Fitting a nanobody to a WYL domain-containing protein

An exposed isoleucine sits on a beta strand of a WYL domain-containing protein from Acinetobacter, offering a greasy foothold among polar and charged neighbors. This protein is our target, and the binder is a nanobody.

Target sequence: MNLRIGLVRKKKEIVLSVQHQAAEHFEQRQLFSEQKIMKKNDDGSLIISSRIAHQDQIKSLIRFWIPHVKVISPIELQQSVESDLKSYLEI

Starting nanobody: QVQLQESGGGLVQAGGSLRLSCAASGRTDDLVAIGWFRQAPGKEREFVTAIVPVVGSTNYADSVKGRFTISRDNAKNTAYLQMNSLKPEDTAVYYCAGLPLDNVGSRQRFGYWGQGTQVTVSS

Folding the sequences together gives this model.
């Protein structure tokens, strides 16, 4: 008897801040998987959501948009990006 | 500016439950996230949970997953922390915190803090 339960990779929701300098790019095309624009703030920045199963792809795209895209949630993802940057700068 | 006020702390037996409330007032539209941190005696303040109101997305520290639930009543500008299956190691001062848009990515992300409410879980 071989029971395979709970091995399905679950998509996770992330929430990002997109500063006004990059906002038009996100308004004109879907850059993150299952991207939704949830709010446009008065300063022209966006709050967007994305759902993704592969965390390594999300970090690569966040790094491409530095410093204009940052993680609102989950906090661990933002901390992970910051840790990579500190390592890169040897600090 | 935003003011945050916690309530609902107290003394409870292990295995019990408490519900904390955080009433937000002022320019609450500036907050992109509302959350809870806690600080036990002799320890650094640690993240517990947060909610992003415009999305409804929640995030929990591993130590509280399955036991704690964050929610928000947008009409009352109030966030709630339902704490179930409490353990002595949950004993701490609990702080409500608000993340303003300008602080996303800052080392000091949460720029608004309540005064704290004590939660004590006895054996």
């Amino acid at each position: 008897m071989n029971l395979r339960i709970g091995l399905v990779r679950k998509k996770k929701e992330i929430v990002l801040s997109v500063q006004h300098q990059a906002a038009e790019h996100f308004e004109q095309r879907q850059l993150f998987s299952e991207q939704k624009i949830m709010k446009k703030n008065d300063d022209g920045s966006l709050i967007i959501s994305s759902r993704i199963a592969h965390q390594d792809q999300i970090k690569s795209l966040i790094r491409f948009w530095i410093p204009h895209v940052k993680v609102i949630s989950p906090i661990e993802l933002q901390q992970s990006v910051e840790s990579d940057l500190k390592s890169y700068l040897e600090i | 500016q935003v003011q945050l006020q916690e309530s609902g702390g107290g003394l409870v037996q292990a295995g019990g439950s408490l519900r904390l409330s955080c009433a937000a007032s002022g320019r609450t539209d500036d907050l992109v996230a509302i959350g809870w941190f806690r600080q036990a005696p002799g320890k650094e303040r640690e993240f517990v949970t947060a909610i992003v109101p415009v999305v409804g997305s929640t995030n929990y520290a591993d130590s509280v997953k399955g036991r704690f639930t964050i929610s928000r009543d947008n009409a009352k500008n109030t966030a709630y922390l339902q704490m179930n299956s409490l353990k002595p190691e949950d004993t701490a001062v609990y702080y409500c915190a608000g993340l303003p848009l300008d602080n996303v990515g800052s080392r000091q992300r949460f720029g608004y803090w309540g005064q704290g409410t004590q939660v004590t879980v006895s054996s």

All structures and outcomes here are computed rather than measured, with each effect judged by comparing predicted interfaces. Numbering is sequential along each chain.

That isoleucine is the target's Ile72, initially touched by the binder's Val32, Val52 and Val104, one from each binding loop (CDR1, CDR2 and CDR3). Below, mutated residues always belong to the binder, and the residues they touch belong to the target.

The first candidate changes Val52 to Ile and Leu101 to Phe. Val52 rests against Val15 and Ile72, and Leu101 against Asn41. Predicted binding is sharply reduced, and no reliable complex emerges. Either larger side chain could be crowding the interface.

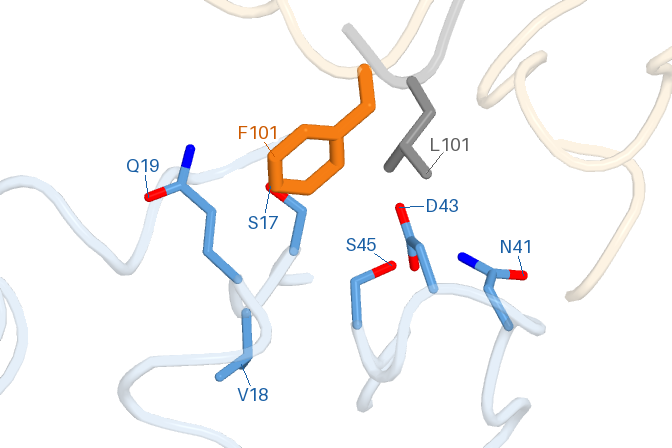
Leu101 to Phe near target Asn41 and Ser45, with the old side chain gray, the new one orange and target residues blue. These views use one predicted model apiece and draw its polar contacts as dashes; some don't hold up in repeat predictions, and the text doesn't count them.

Next come Val32 to Met and Gly105 to His. Val32 touches Ile47 and Ile72, while Gly105 only grazes Lys70, Gln78 and Glu82. Predicted binding is essentially unchanged. His105 hydrogen-bonds to Ser17 and meets Gln19, Val69 and Lys70, but the binder's Met32 and Val104 both lose Ile72, so gains may cancel losses. The starting design stays.

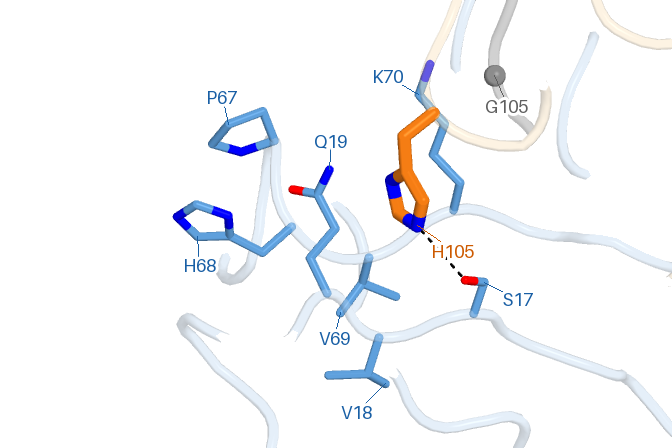
Gly105 to His near target Ser17, Gln19 and Lys70, with the old binder laid onto the new pose.

Leu99 to Tyr alters a CDR3 residue that just brushes Ile72. The calculation has no real preference. Tyrosine settles against Ile72, and the binder's Arg109 gains a salt bridge to Glu82, yet these contacts bring no clear benefit and the mutation is dropped.

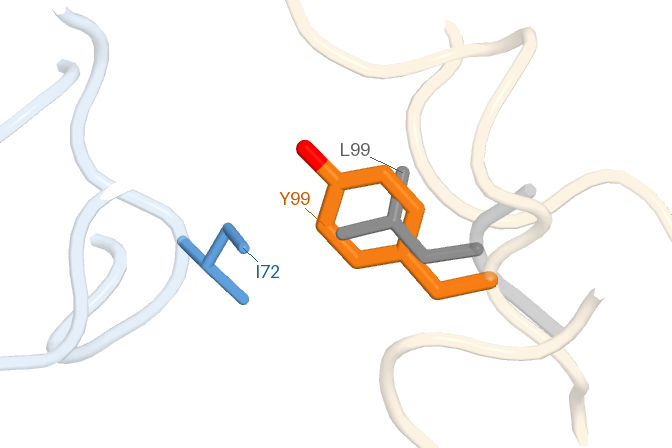
Leu99 to Tyr beside target Ile72.

Asn59 to Asp changes a CDR2 residue that lies against Pro74 and hydrogen-bonds to Glu76 and the backbone of Ile75. Predicted binding is improved, making this the best design so far. Aspartate keeps Pro74 and the backbone bond but lets go of Glu76. Ile75 begins a helix, where exposed backbone NH groups probably suit a negative carboxylate better than a neutral amide.

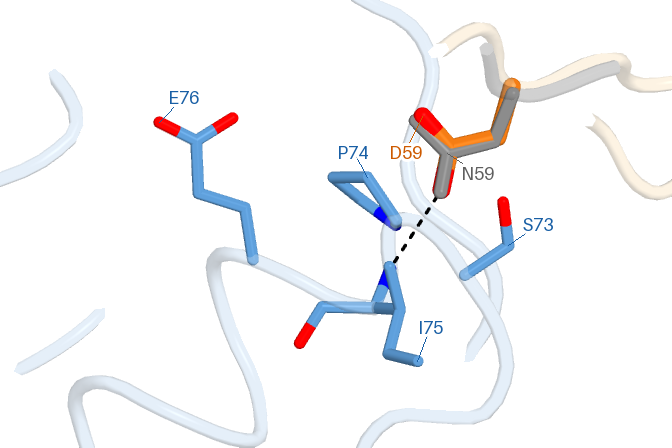
Asn59 to Asp beside target Pro74, Ile75 and Glu76.

With Asp59 in place, a candidate combines Val54 to Lys, Ser57 to Leu and Val104 to Leu. Val54 touches Met38, Lys39 and Ile47, Ser57 hydrogen-bonds to Glu13, and Val104 meets Lys70 and Ile72. This is a much poorer predicted binder, with no dependable pose. A lysine facing the target's Lys39 may be repelled, though any of the three mutations could be responsible.

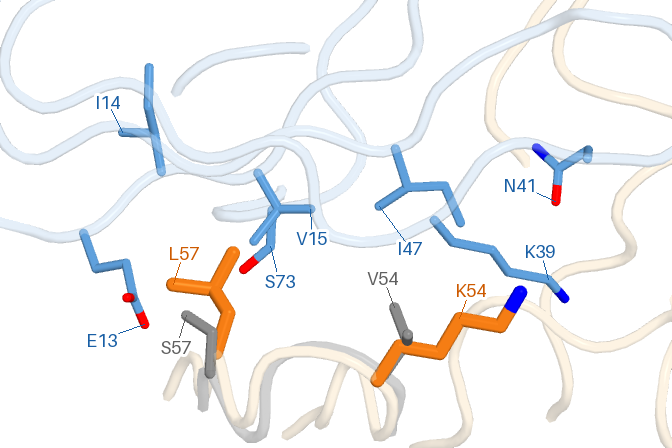
Ser57 to Leu and Val54 to Lys, laid onto the earlier pose near target Glu13, Val15, Lys39 and Ile47.

Ser57 to Leu is then tried alone, replacing the hydroxyl that bonds to Glu13. The calculation strongly disfavors it and cannot place the nanobody with confidence. This mutation could therefore account for the previous result. A bulky, oily side chain may simply not fit beside the target's glutamate.

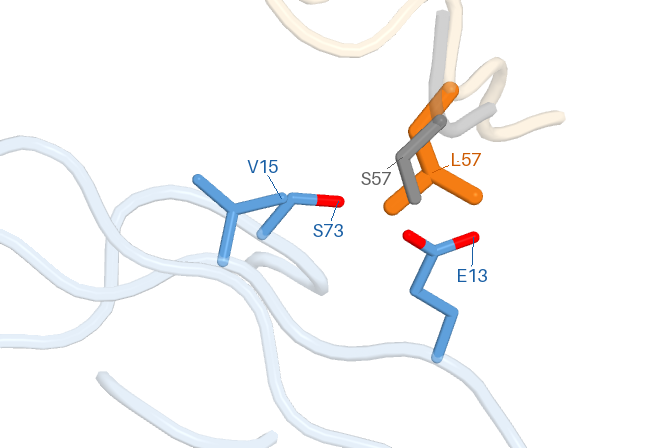
Ser57 to Leu near target Glu13, Val15 and Ser73.

Three CDR3 mutations follow: Leu99 to Glu, Ser106 to Ala and Arg109 to Leu. The first two residues hardly reach the target, while Arg109 leans on Ile75 and hydrogen-bonds to the backbone of Val71 and Ile72. Predicted binding is reduced. Glu99 forms a salt bridge with Lys70, and Leu109 touches Lys70, Ile72 and Ile75, but the pose shifts. Leucine cannot replace arginine's hydrogen bonds, which may be part of the cost.

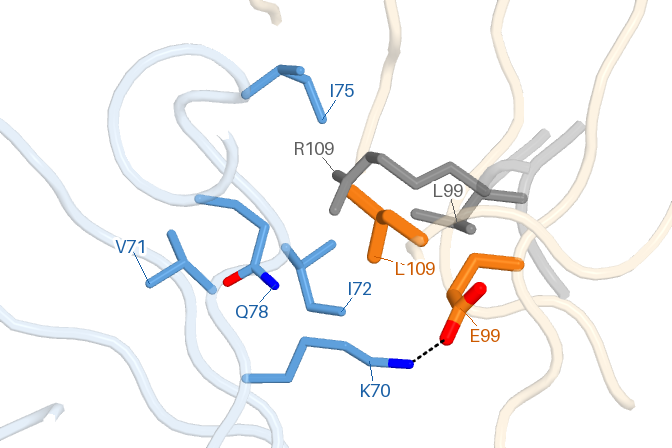
Arg109 to Leu and Leu99 to Glu near target Lys70, Val71, Ile72 and Ile75.

Val54 to Ile adds a carbon against Met38, Lys39 and Ile47. Predicted binding stays about level, and the mutation is not kept. Isoleucine holds Lys39 and Ile47 but loses Met38, suggesting that the extra bulk is merely tolerated.

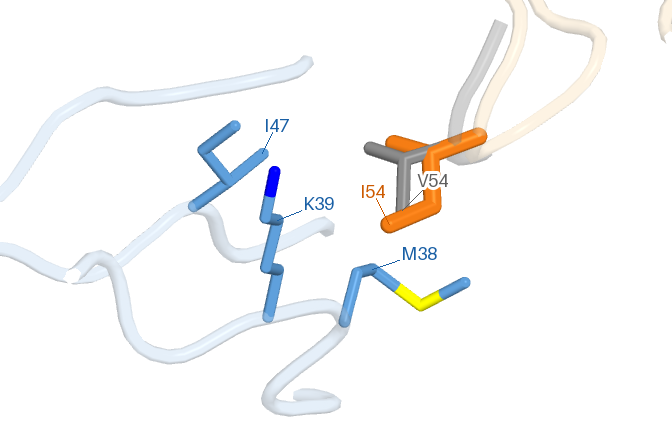
Val54 to Ile beside target Met38, Lys39 and Ile47.

Another candidate joins Val54 to Ile with Ala33 to Met and Val104 to Ile. Ala33, in CDR1, scarcely reaches Ile72, while Val104 sits on Lys70 and Ile72. The result is a better predicted binder, and all three mutations are carried forward. Met33 spans Ile72 and Ile75, and Ile104 adds Ser17. Elsewhere, the binder's Asp29 gains a backbone hydrogen bond with Lys39, and its Asp59 bonds to Ser73. Fuller coverage of the hydrophobic patch is a plausible reason, although no single mutation can claim the gain.

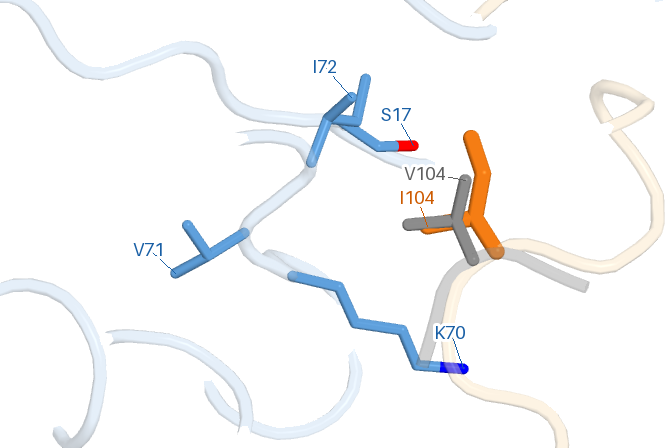
Val104 to Ile near target Ser17, Lys70 and Ile72.

On this new background, Leu101 to Phe by itself replaces the side chain resting on Asn41. The calculation disfavors it. The ring contacts Ser45 instead, and this polar corner probably offers little to a large aromatic group.

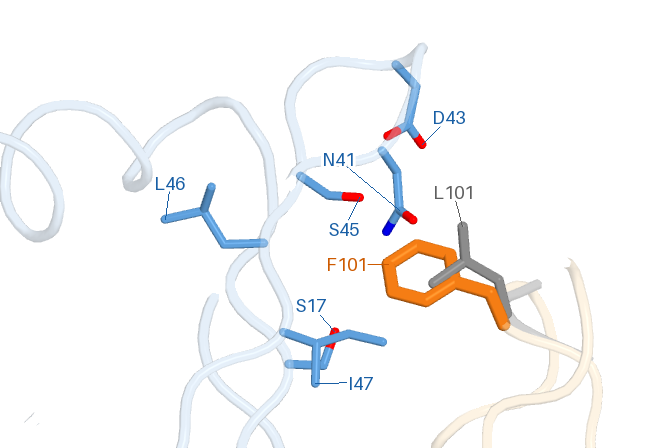
Leu101 to Phe near target Asn41, Asp43 and Ser45.

Val55 to Thr and Ser57 to Ala now accompany Leu101 to Phe. Val55 touches Val15 and Met38, Ser57 bonds to Glu13, and Leu101 meets Asn41. Predicted binding is reduced relative to the best design so far. Thr55 keeps valine's partners, Ala57 gives up the hydrogen bond, and Phe101 again moves to Ser45. The phenylalanine alone may explain the drop.

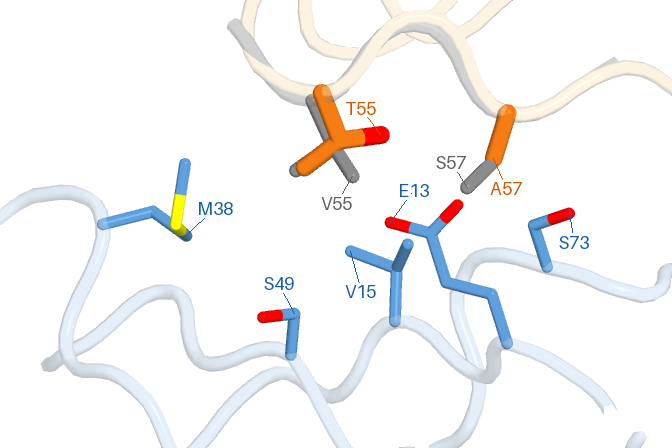
Val55 to Thr and Ser57 to Ala near target Glu13, Val15 and Met38.

The next candidate carries Met33 to Leu, Val55 to Thr and Asp59 to Asn. Met33 covers Ile72 and Ile75, Val55 touches Val15 and Met38, and Asp59 engages Ser73, Pro74 and Ile75. Predicted binding is greatly reduced. Leu33 retains both isoleucines, but Thr55 loses Val15, and Asn59 trades the Ser73 bond for one to Glu76. Undoing the favored aspartate likely contributes, though its share is not isolated.

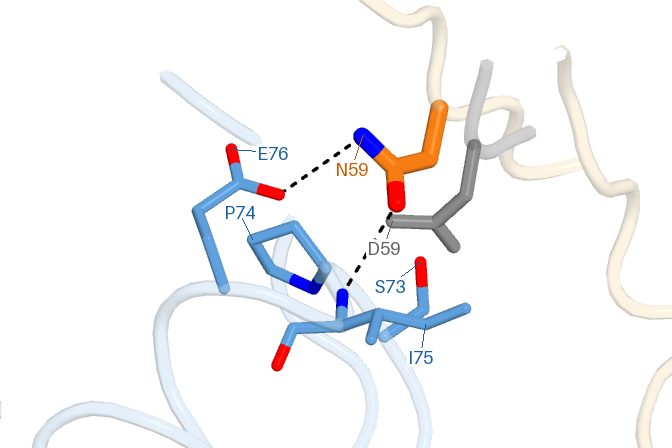
Asp59 to Asn beside target Ser73, Pro74, Ile75 and Glu76.

Within CDR2, Val52 to Asp, Val55 to Ser and Asp59 to Tyr arrive together. Both valines touch Val15, and Asp59 sits at the start of the target helix. The combination is heavily disfavored by the calculation, leaving no trustworthy pose. It plausibly puts polar groups on a greasy surface while forcing a ring into the carboxylate's place.

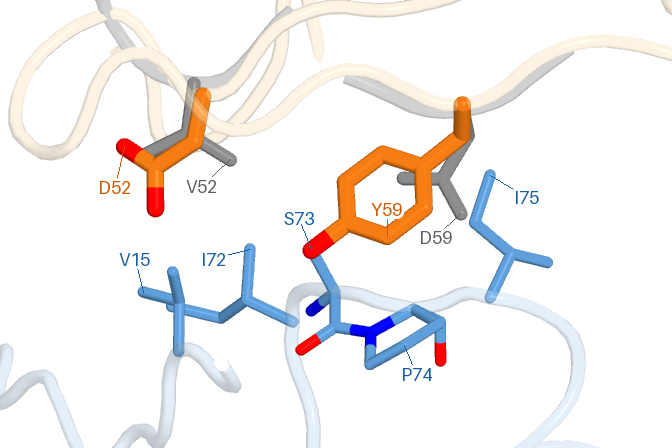
Asp59 to Tyr and Val52 to Asp, laid onto the earlier pose near target Val15, Pro74 and Ile75.

Val52 to Tyr, Ser57 to Val and Arg109 to Trp replace residues that contact Val15, Glu13 and the backbone of Val71 and Ile72, respectively. This makes a far poorer predicted binder whose placement is uncertain. All three side chains grow bulkier, so crowding is a reasonable guess, along with loss of arginine's hydrogen bonds.

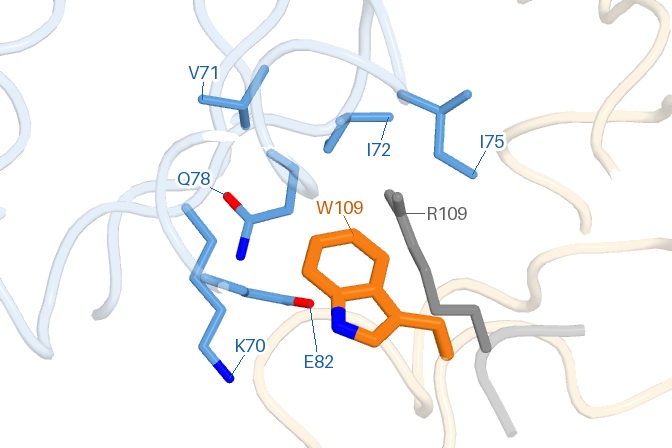
Arg109 to Trp near target Val71, Ile72 and Ile75.

Val32 to Tyr, Val55 to Met and Leu101 to Asp form another set. Val32 lies against Ile47, Val55 against Val15 and Met38, and Leu101 against Asn41. Predicted binding is steeply reduced, with no convincing complex to inspect. The larger residues may not fit, and Asp101 could be repelled by the target's Asp43.

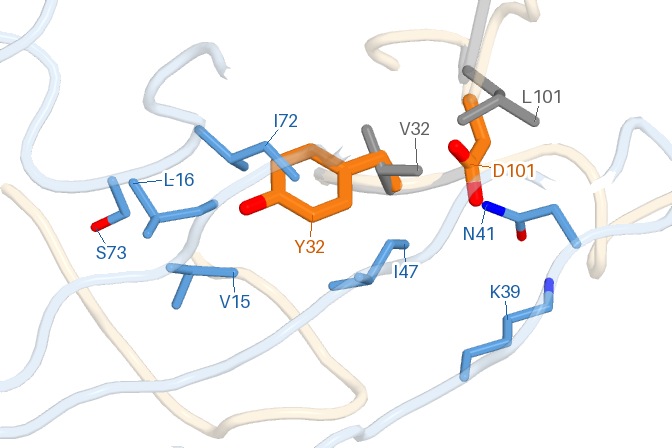
Val32 to Tyr and Leu101 to Asp, laid onto the earlier pose near target Asn41, Ile47 and Ile72.

Ser57 to Ala is next paired with Leu99 to Ala. Ser57 bonds to Glu13, while Leu99 now has no consistent target partner. The calculation favors the pair, and both are kept. Ala57 only skims Glu13, Val15 and Ser73, and Ala99 makes no lasting contact, but the binder's Arg109 and Phe110 now reach Ile75. The alanines' own contacts do not explain the gain; smaller side chains may let the loops settle differently.

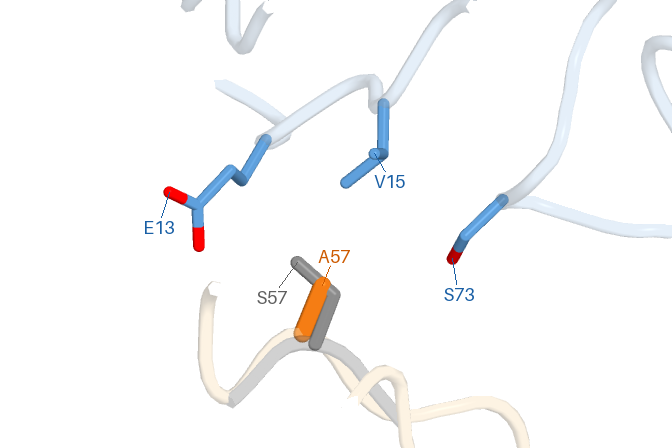
Ser57 to Ala near target Glu13, Val15 and Ser73.

That candidate is the best overall, a far better predicted binder than the start, with a confidently modelled interface. It carries Ala33 to Met, Val54 to Ile, Ser57 to Ala, Asn59 to Asp, Leu99 to Ala and Val104 to Ile.

Final nanobody: QVQLQESGGGLVQAGGSLRLSCAASGRTDDLVMIGWFRQAPGKEREFVTAIVPIVGATDYADSVKGRFTISRDNAKNTAYLQMNSLKPEDTAVYYCAGAPLDNIGSRQRFGYWGQGTQVTVSS

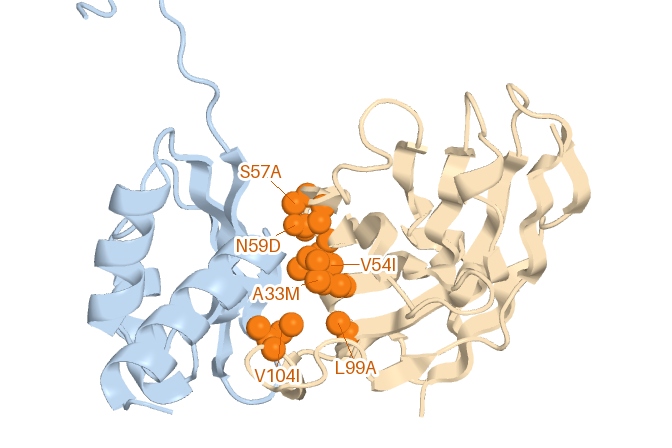
The final complex, with the target pale blue, the binder pale orange and side chains that differ from the start as orange spheres.

Against this target, the predictions favor a close hydrophobic cover over Ile72 and Ile75, supplied by the binder's Val32, Met33, Phe47, Val52, Ile104 and Phe110. Modest aliphatic side chains at binder positions 54 and 55 extend it toward the target's Val15, Met38 and Ile47. Two polar anchors grip the target backbone: aspartate at 59 for the start of the helix, and arginine at 109 for the strand.

The predictions also favor a small residue at binder position 57, where the hydrogen bond appears dispensable. The clearest things to avoid are leucine at 57 and phenylalanine at 101, each disfavored on its own. Replacing the binder's Val52 or Arg109 also looks risky, though that evidence comes only from combined mutations.